An aspartate on a methionine-rich loop marks the site studied here on the response regulator MprA, from the PVC group of bacteria. Beside it lies a helical surface of methionines and phenylalanines. The binder is a nanobody.

Target sequence: MPRILIIDDDETIRNVFQRFLTGKGFDVSVAPDGRKGLRVLDDEQVDLVVTDIMMPETDGLEVVMAIRGKGTDIPVIAMSGGMHAMPMDFLPMAKKFGACKVLYKPIELEDLLAAVQEAL

Starting nanobody: QVQLQESGGGLVQAGGSLRLSCAASGRPVSSAIMGWYRQAPGKERELVATIFRSGSTGYADSVRGRFTIARDNAKNTVYLQMNSLNPEDTAVYYCNAIYKDFALKRASSYWGQGTQVTVSS

Computed backbone of the complex, before any changes:
């Protein structure tokens, strides 16, 4: 059963995404920031990371680059706020840091599922 | 308004070294994700090195062990020390700064004009 790690500082997003993906048959771990997210990656067998890149403590881009630097093949989906939260060229930069897909908030749950299924 | 100014590029023989500087104005480099990118003729701009607000660094595989990114907060400047240069390092090098406003859930990205590095055999 694939294990998905959700990293987002918004508790509502963590809870909604966890409940939704668990209902679709995935194991789901959550973390409220990138530092704790990286700790979960060290402690658990994670198959996919979904991370917000607008977190105040540990940067979501730092998480993406840390995964790439470890030489692991774990795919990473980056999440970003809407147009006002994200300058025009910031999302192409998440791809240059190694994210395999970028989703714009607000994220429809079916779009989240599709991105997860495509990345696995 | 943030402005970034690169300097230190030039022509160097293979095996040599250069140090690039990126002086920032308007906002502290300590509050940004700072990065160096490069673009060779006919190629896409690629990430070379990054230093995060935390001080953690990351490097492209092609430069790991040869290049070092460093930050001097007092001078509001980021450096790229490039050692053991080879002709494949020839490119225009760009400084980038990403600032995040967590209250507004926004980020802003700023680029310098670039500095040419040419490594001859």

All structures and binding effects below are predicted by computation, and none is measured. Each trial modifies the reference, the best design so far.

## Trial 1

F52H/S56G/I98V/K100M changes CDR2 and CDR3. In the starting binder, Phe52 rests against the target's Leu61, Glu62, Met65 and Phe97, and Ser56 hydrogen-bonds to that glutamate. Ile98 contacts target Phe90 and Met93, while Lys100 meets target Met54, the backbone of Ile53 and, through a salt bridge, Asp59.

Predicted affinity is much higher, and this design becomes the reference. The pose shifts. His52 keeps the old ring's contacts and adds a hydrogen bond to target Asp59, while Gly56 gives up the serine's bond. Val98 additionally reaches target Pro87, Met100 lies against target Ile53, Met54 and Phe90, and binder Ile33 moves onto target Phe90, Met93 and Phe97. The gain may come from burying more nonpolar surface while keeping a polar partner for the aspartate, but no single substitution can be credited.

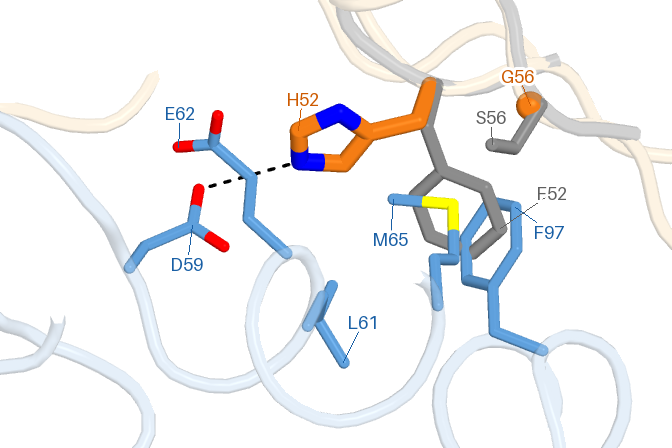
F52H/S56G near target Asp59, Glu62, Met65 and Phe97, with the old binder laid onto the new pose, old side chains gray, new ones orange and target residues blue. In every panel, a dashed line is a polar contact in that particular model; the text counts only contacts that most of the models share.

## Trial 2

G56T puts a branched side chain where glycine only grazes target Met65 and Phe97. The modelled interaction gets much weaker. Thr56 contacts target Met65, but binder Ile33 loses target Phe90 and Phe97, and framework Tyr37 loses its hydrogen bond to the backbone of target Asp89. Glycine may allow a loop shape or close approach that a side chain disturbs.

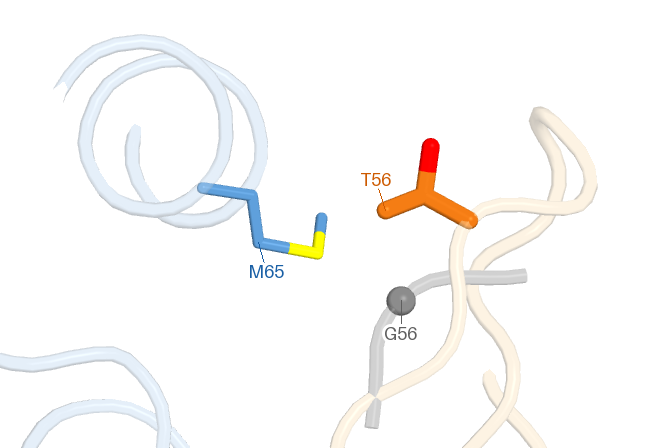
G56T beside target Met65.

## Trial 3

G56S/K105L/S109T replaces the same glycine and two CDR3 residues. Binder Lys105 forms a salt bridge with target Asp9 and a hydrogen bond to the backbone of target Met54, while Ser109 touches target Pro87.

The design ranks far worse and yields no reliable pose in which to read contacts. Removing the lysine's charge and adding a side chain at 56 are both plausible causes.

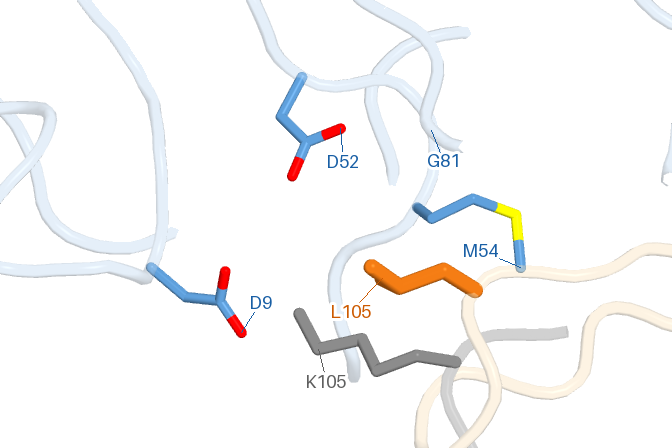
K105L with target Asp9, Asp52 and Met54.

## Trial 4

M34E/G58D/Y59V/K105G removes that lysine along with three peripheral residues. Binder Met34 brushes target Met93, Gly58 skims target Lys96 and Phe97, and Tyr59 just reaches Lys96.

The predicted effect is strongly negative. With no dependable pose, the cause is uncertain, though adding acids and deleting a lysine probably suits this partly acidic site poorly. Position 34 also usually faces the nanobody core, where a charge is costly.

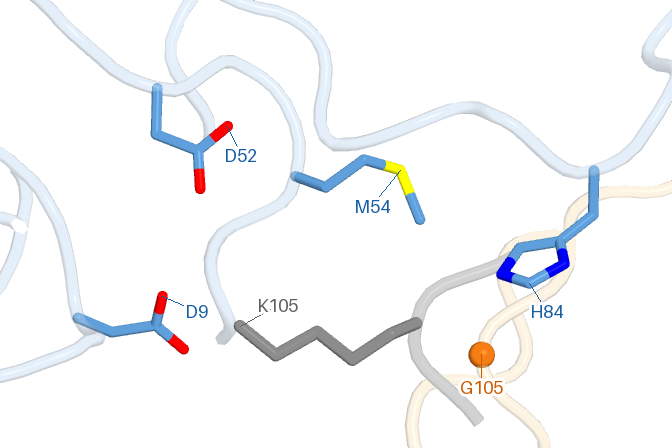
K105G with target Asp9, Asp52, Met54 and His84.

## Trial 5

Y59R alone changes the CDR2 tyrosine at the fringe of target Lys96. Predicted affinity is essentially unchanged, and the reference stays. Arg59 makes equally little contact, and binder Ala107 loses its packing against target Met86. Position 59 appears to contribute little to the interface.

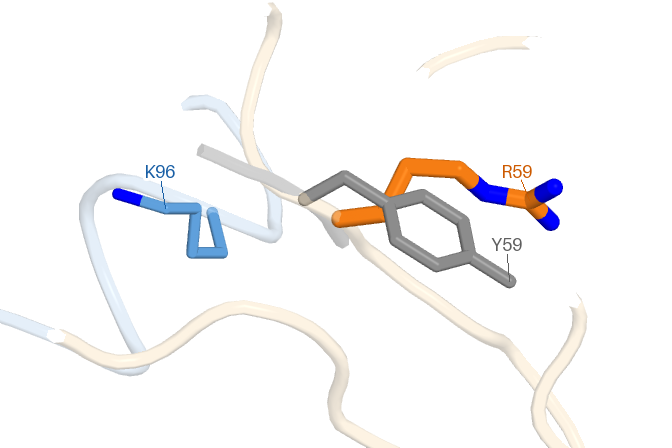
Y59R near target Lys96.

## Trial 6

G35Q/S54Y/D101L alters a lightly engaged residue in each CDR: Gly35 near target Met93, Ser54 near target Glu62 and Met65, and Asp101 near target Met54.

The combination is predicted to weaken binding greatly, and the binder cannot be placed with confidence. Light contact need not mean spare room, so the larger residues at 35 or 54 may be crowded.

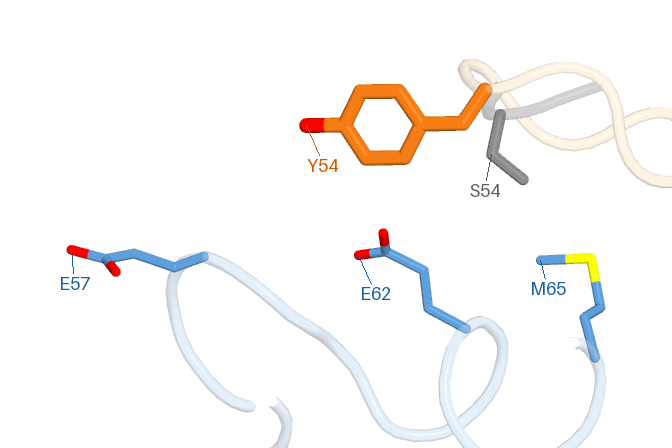
S54Y with target Glu57, Glu62 and Met65.

## Trial 7

Y59W/K105A/R106Y exchanges the binder's peripheral Tyr59, the lysine paired with target Asp9, and Arg106, which skims target Met54 and Ala85.

This variant ranks worse. Trp59 and Tyr106 remain marginal, Ala105 has neither the salt bridge nor the hydrogen bond, and binder Ile33 loses target Phe90. The missing lysine is the likeliest cause, although it is not tested alone.

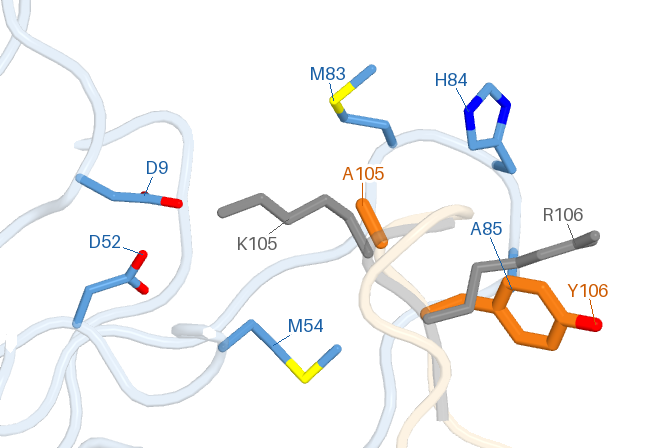
K105A/R106Y with target Asp9, Asp52, Met54, His84 and Ala85.

## Trial 8

N96H replaces an asparagine at the base of CDR3 that hydrogen-bonds to target Asp89. The modelled interaction gets stronger, and His96 joins the reference.

The histidine itself only brushes target Met88. Around it, binder Val98 and Ser109 gain packing against that methionine, and Ala107 against target Phe90. In exchange, hydrogen bonds to target Asp89 and Ala85 disappear, as does binder Ile33's contact with Phe90. The benefit seems indirect, perhaps from CDR3 settling onto nonpolar surface.

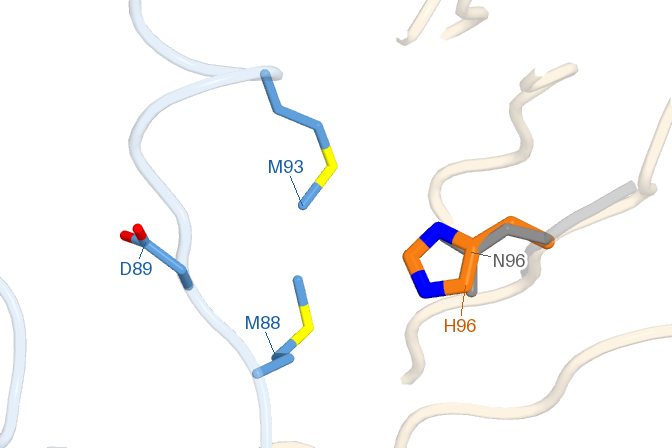
N96H with target Met88, Asp89 and Met93.

## Trial 9

In R53K/D101N/A103P, the outgoing Arg53 of CDR2 forms salt bridges with target Asp59 and Glu62. Binder Asp101 scarcely reaches target Met54, and Ala103 has no lasting contact.

The predicted effect is positive, and all three substitutions carry forward. Lys53 keeps only the bridge to target Asp59, while Asn101 and Pro103 add no contacts. Binder Phe102 loses that aspartate, and binder Lys105 comes close to the target's own Lys105. These contacts do not explain the gain. Proline may stiffen CDR3, or dropping an acid may help near an acidic surface.

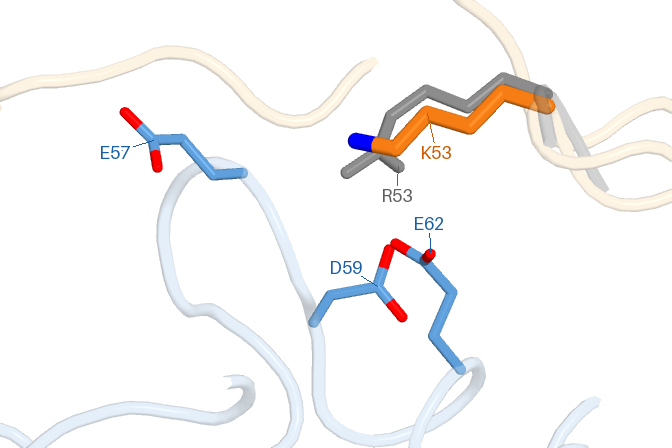
R53K with target Glu57, Asp59 and Glu62.

## Trial 10

H52V/S54R/A107I/S108R replaces the histidine that links target Asp59 to the helical surface. Binder Ser54 rests on target Glu62, Ala107 on target Phe90, and Ser108 has no consistent partner.

Predicted affinity is far lower, and no trustworthy pose emerges. Valine offers neither the histidine's ring nor its hydrogen bond, a plausible cause, though the three larger side chains may also interfere.

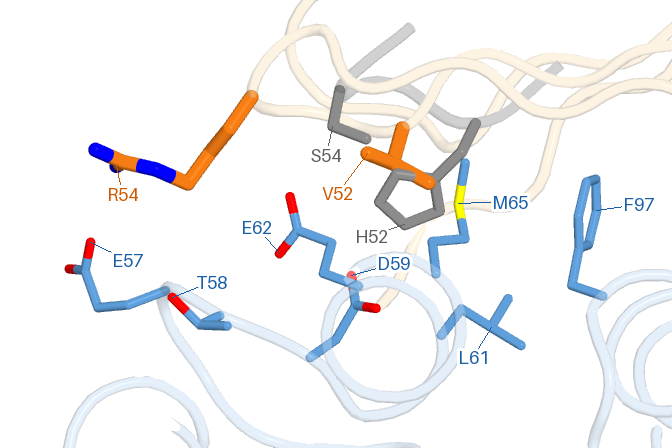
H52V/S54R with target Asp59, Leu61, Glu62, Met65 and Phe97.

## Trial 11

H52F/G56S/V98I/R106E restores three starting residues and reverses a charge. In the reference, His52 bonds to target Asp59, Gly56 makes little contact, Val98 sits against target Met88, Phe90 and Met93, and Arg106 grazes target Met54.

The design ranks much worse. Phe52 keeps the packing without the hydrogen bond, Ile98 lacks target Met88, and Glu106 touches target His84. Binder Ile33 and Leu47 both lose target Met93. New hydrogen bonds from Ser54 and Ser56 to target Glu62 do not compensate. This suggests that Met100 is not the whole benefit of trial 1, although R106E confounds the comparison.

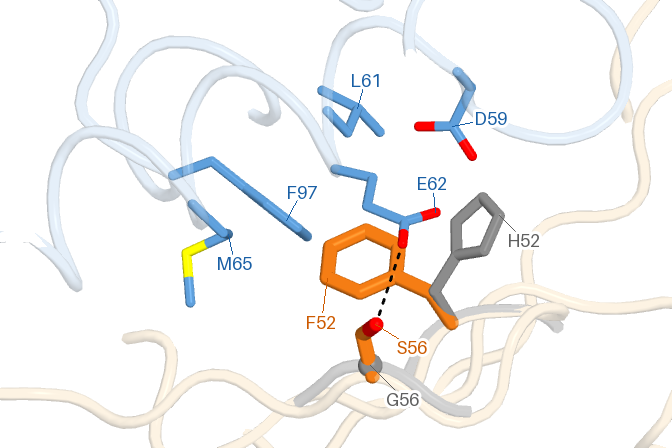
H52F/G56S near target Asp59, Glu62, Met65 and Phe97, with the old binder laid onto the new pose.

## Trial 12

I33M/G58D/Y59F changes the CDR1 isoleucine lying against target Met93 and Phe97, plus Gly58 and Tyr59 at the edge of target Lys96.

The modelled interaction gets far weaker, leaving the pose uncertain. Methionine may fit less well than the compact isoleucine. G58D, shared with trial 4, is also suspect because it could put a charge beside target Phe97.

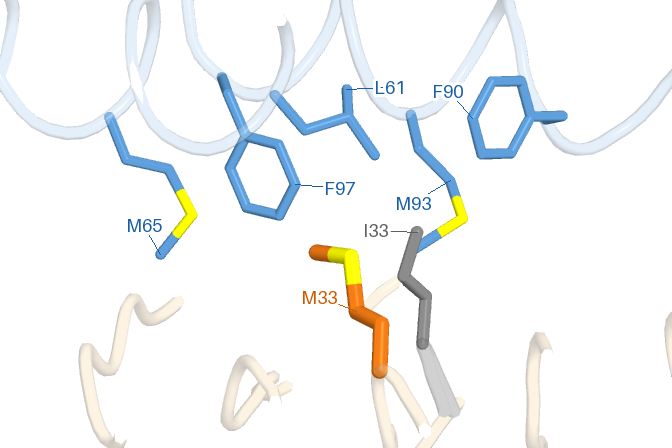
I33M with target Leu61, Met65, Phe90, Met93 and Phe97.

## Trial 13

H96S/V98W/F102I/S108Q stays within CDR3. His96 lightly touches target Met88 and Met93, Val98 packs against both and Phe90, Phe102 covers target Met54, Met55 and Pro56, and Ser108 is free of steady contact.

Together they are predicted to weaken binding sharply. Trp98 spreads to target Met54, Met86 and Pro87 but leaves Met88, while binder Met100 and Ala107 lose target Phe90. Ile102 keeps the same partners, and Ser96 and Gln108 touch little or nothing. The bulky tryptophan may displace its neighbours, though the other substitutions could share the cost.

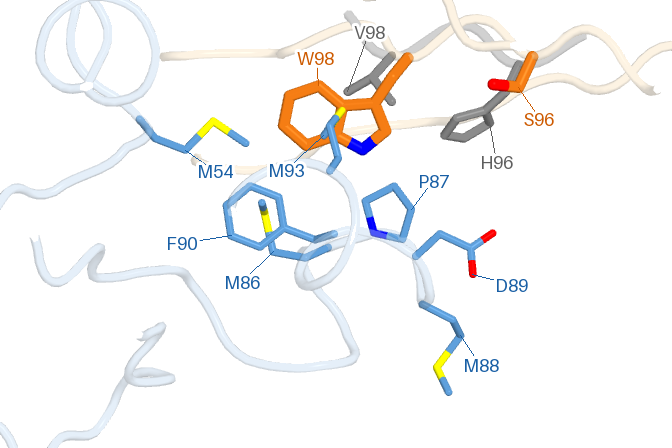
V98W/H96S with target Met54, Pro87, Met88, Phe90 and Met93.

## Trial 14

V98S puts a small polar residue where valine meets target Met88, Phe90 and Met93. Predicted affinity is lower. Ser98 retains only the phenylalanine, and binder Ser109 also loses target Met88. Gains elsewhere, such as binder Thr50 against target Met93, do not make up for it. A hydroxyl probably suits this greasy patch poorly.

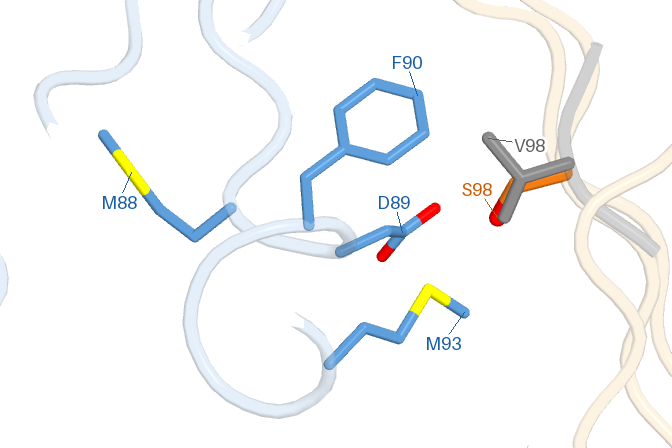
V98S with target Met88, Asp89, Phe90 and Met93.

## Trial 15

F102V shrinks the side chain lying across target Met54, Met55 and Pro56. The predicted effect is negative. Val102 still reaches the latter two, but both it and binder Lys105 lose their packing against target Met54. Valine is probably too short to cover this loop.

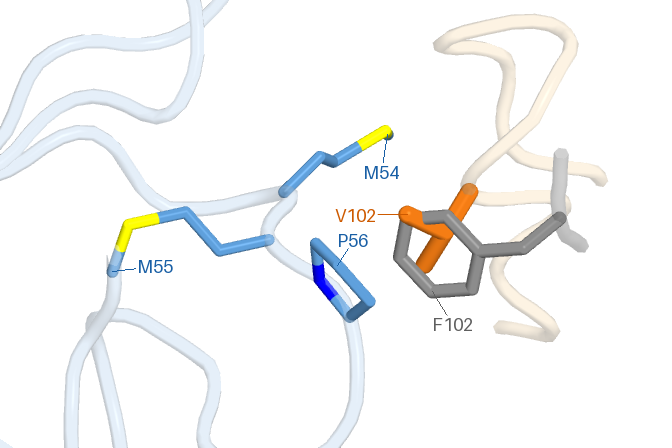
F102V with target Met54, Met55 and Pro56.

## The resulting design

The best design is that of trial 9, carrying F52H/R53K/S56G/N96H/I98V/K100M/D101N/A103P. It ranks far better than the start, and its interface is predicted with confidence.

Final sequence: QVQLQESGGGLVQAGGSLRLSCAASGRPVSSAIMGWYRQAPGKERELVATIHKSGGTGYADSVRGRFTIARDNAKNTVYLQMNSLNPEDTAVYYCHAVYMNFPLKRASSYWGQGTQVTVSS

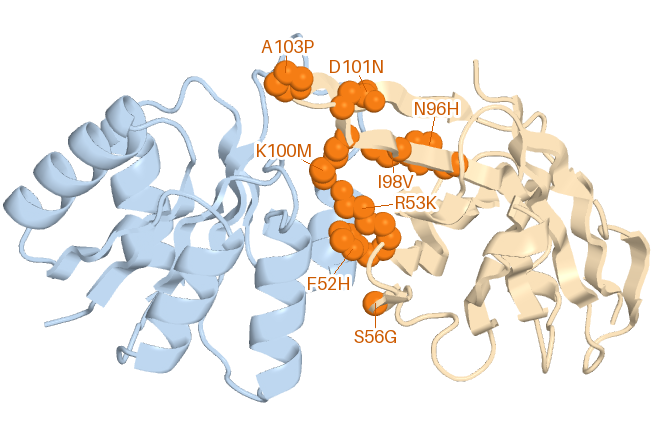
The whole final complex, with the target pale blue, the binder pale orange and side chains that differ from the start as orange spheres.

## What the target wants

The predictions favor a nonpolar centre built from moderately sized side chains. Binder Ile33, Leu47, Thr50, Val98, Met100 and Ala107 cover the surface around target Met88, Phe90, Met93 and Phe97. Single substitutions support valine over serine at 98, histidine over asparagine at 96, and phenylalanine over valine at 102, where the ring spans target Met54 to Pro56.

Around that centre, they favor partners for the target's aspartates: binder His52 and Lys53 for Asp59, and binder Lys105 for Asp9 and Asp52. These preferences, like that for Met100, rest on combined substitutions.

The predictions also favor keeping glycine at binder position 56, whereas 59 tolerates arginine. Less certainly, they argue against tryptophan at 98, aspartate at 58, bulky residues at 54 and any loss of the lysine at 105.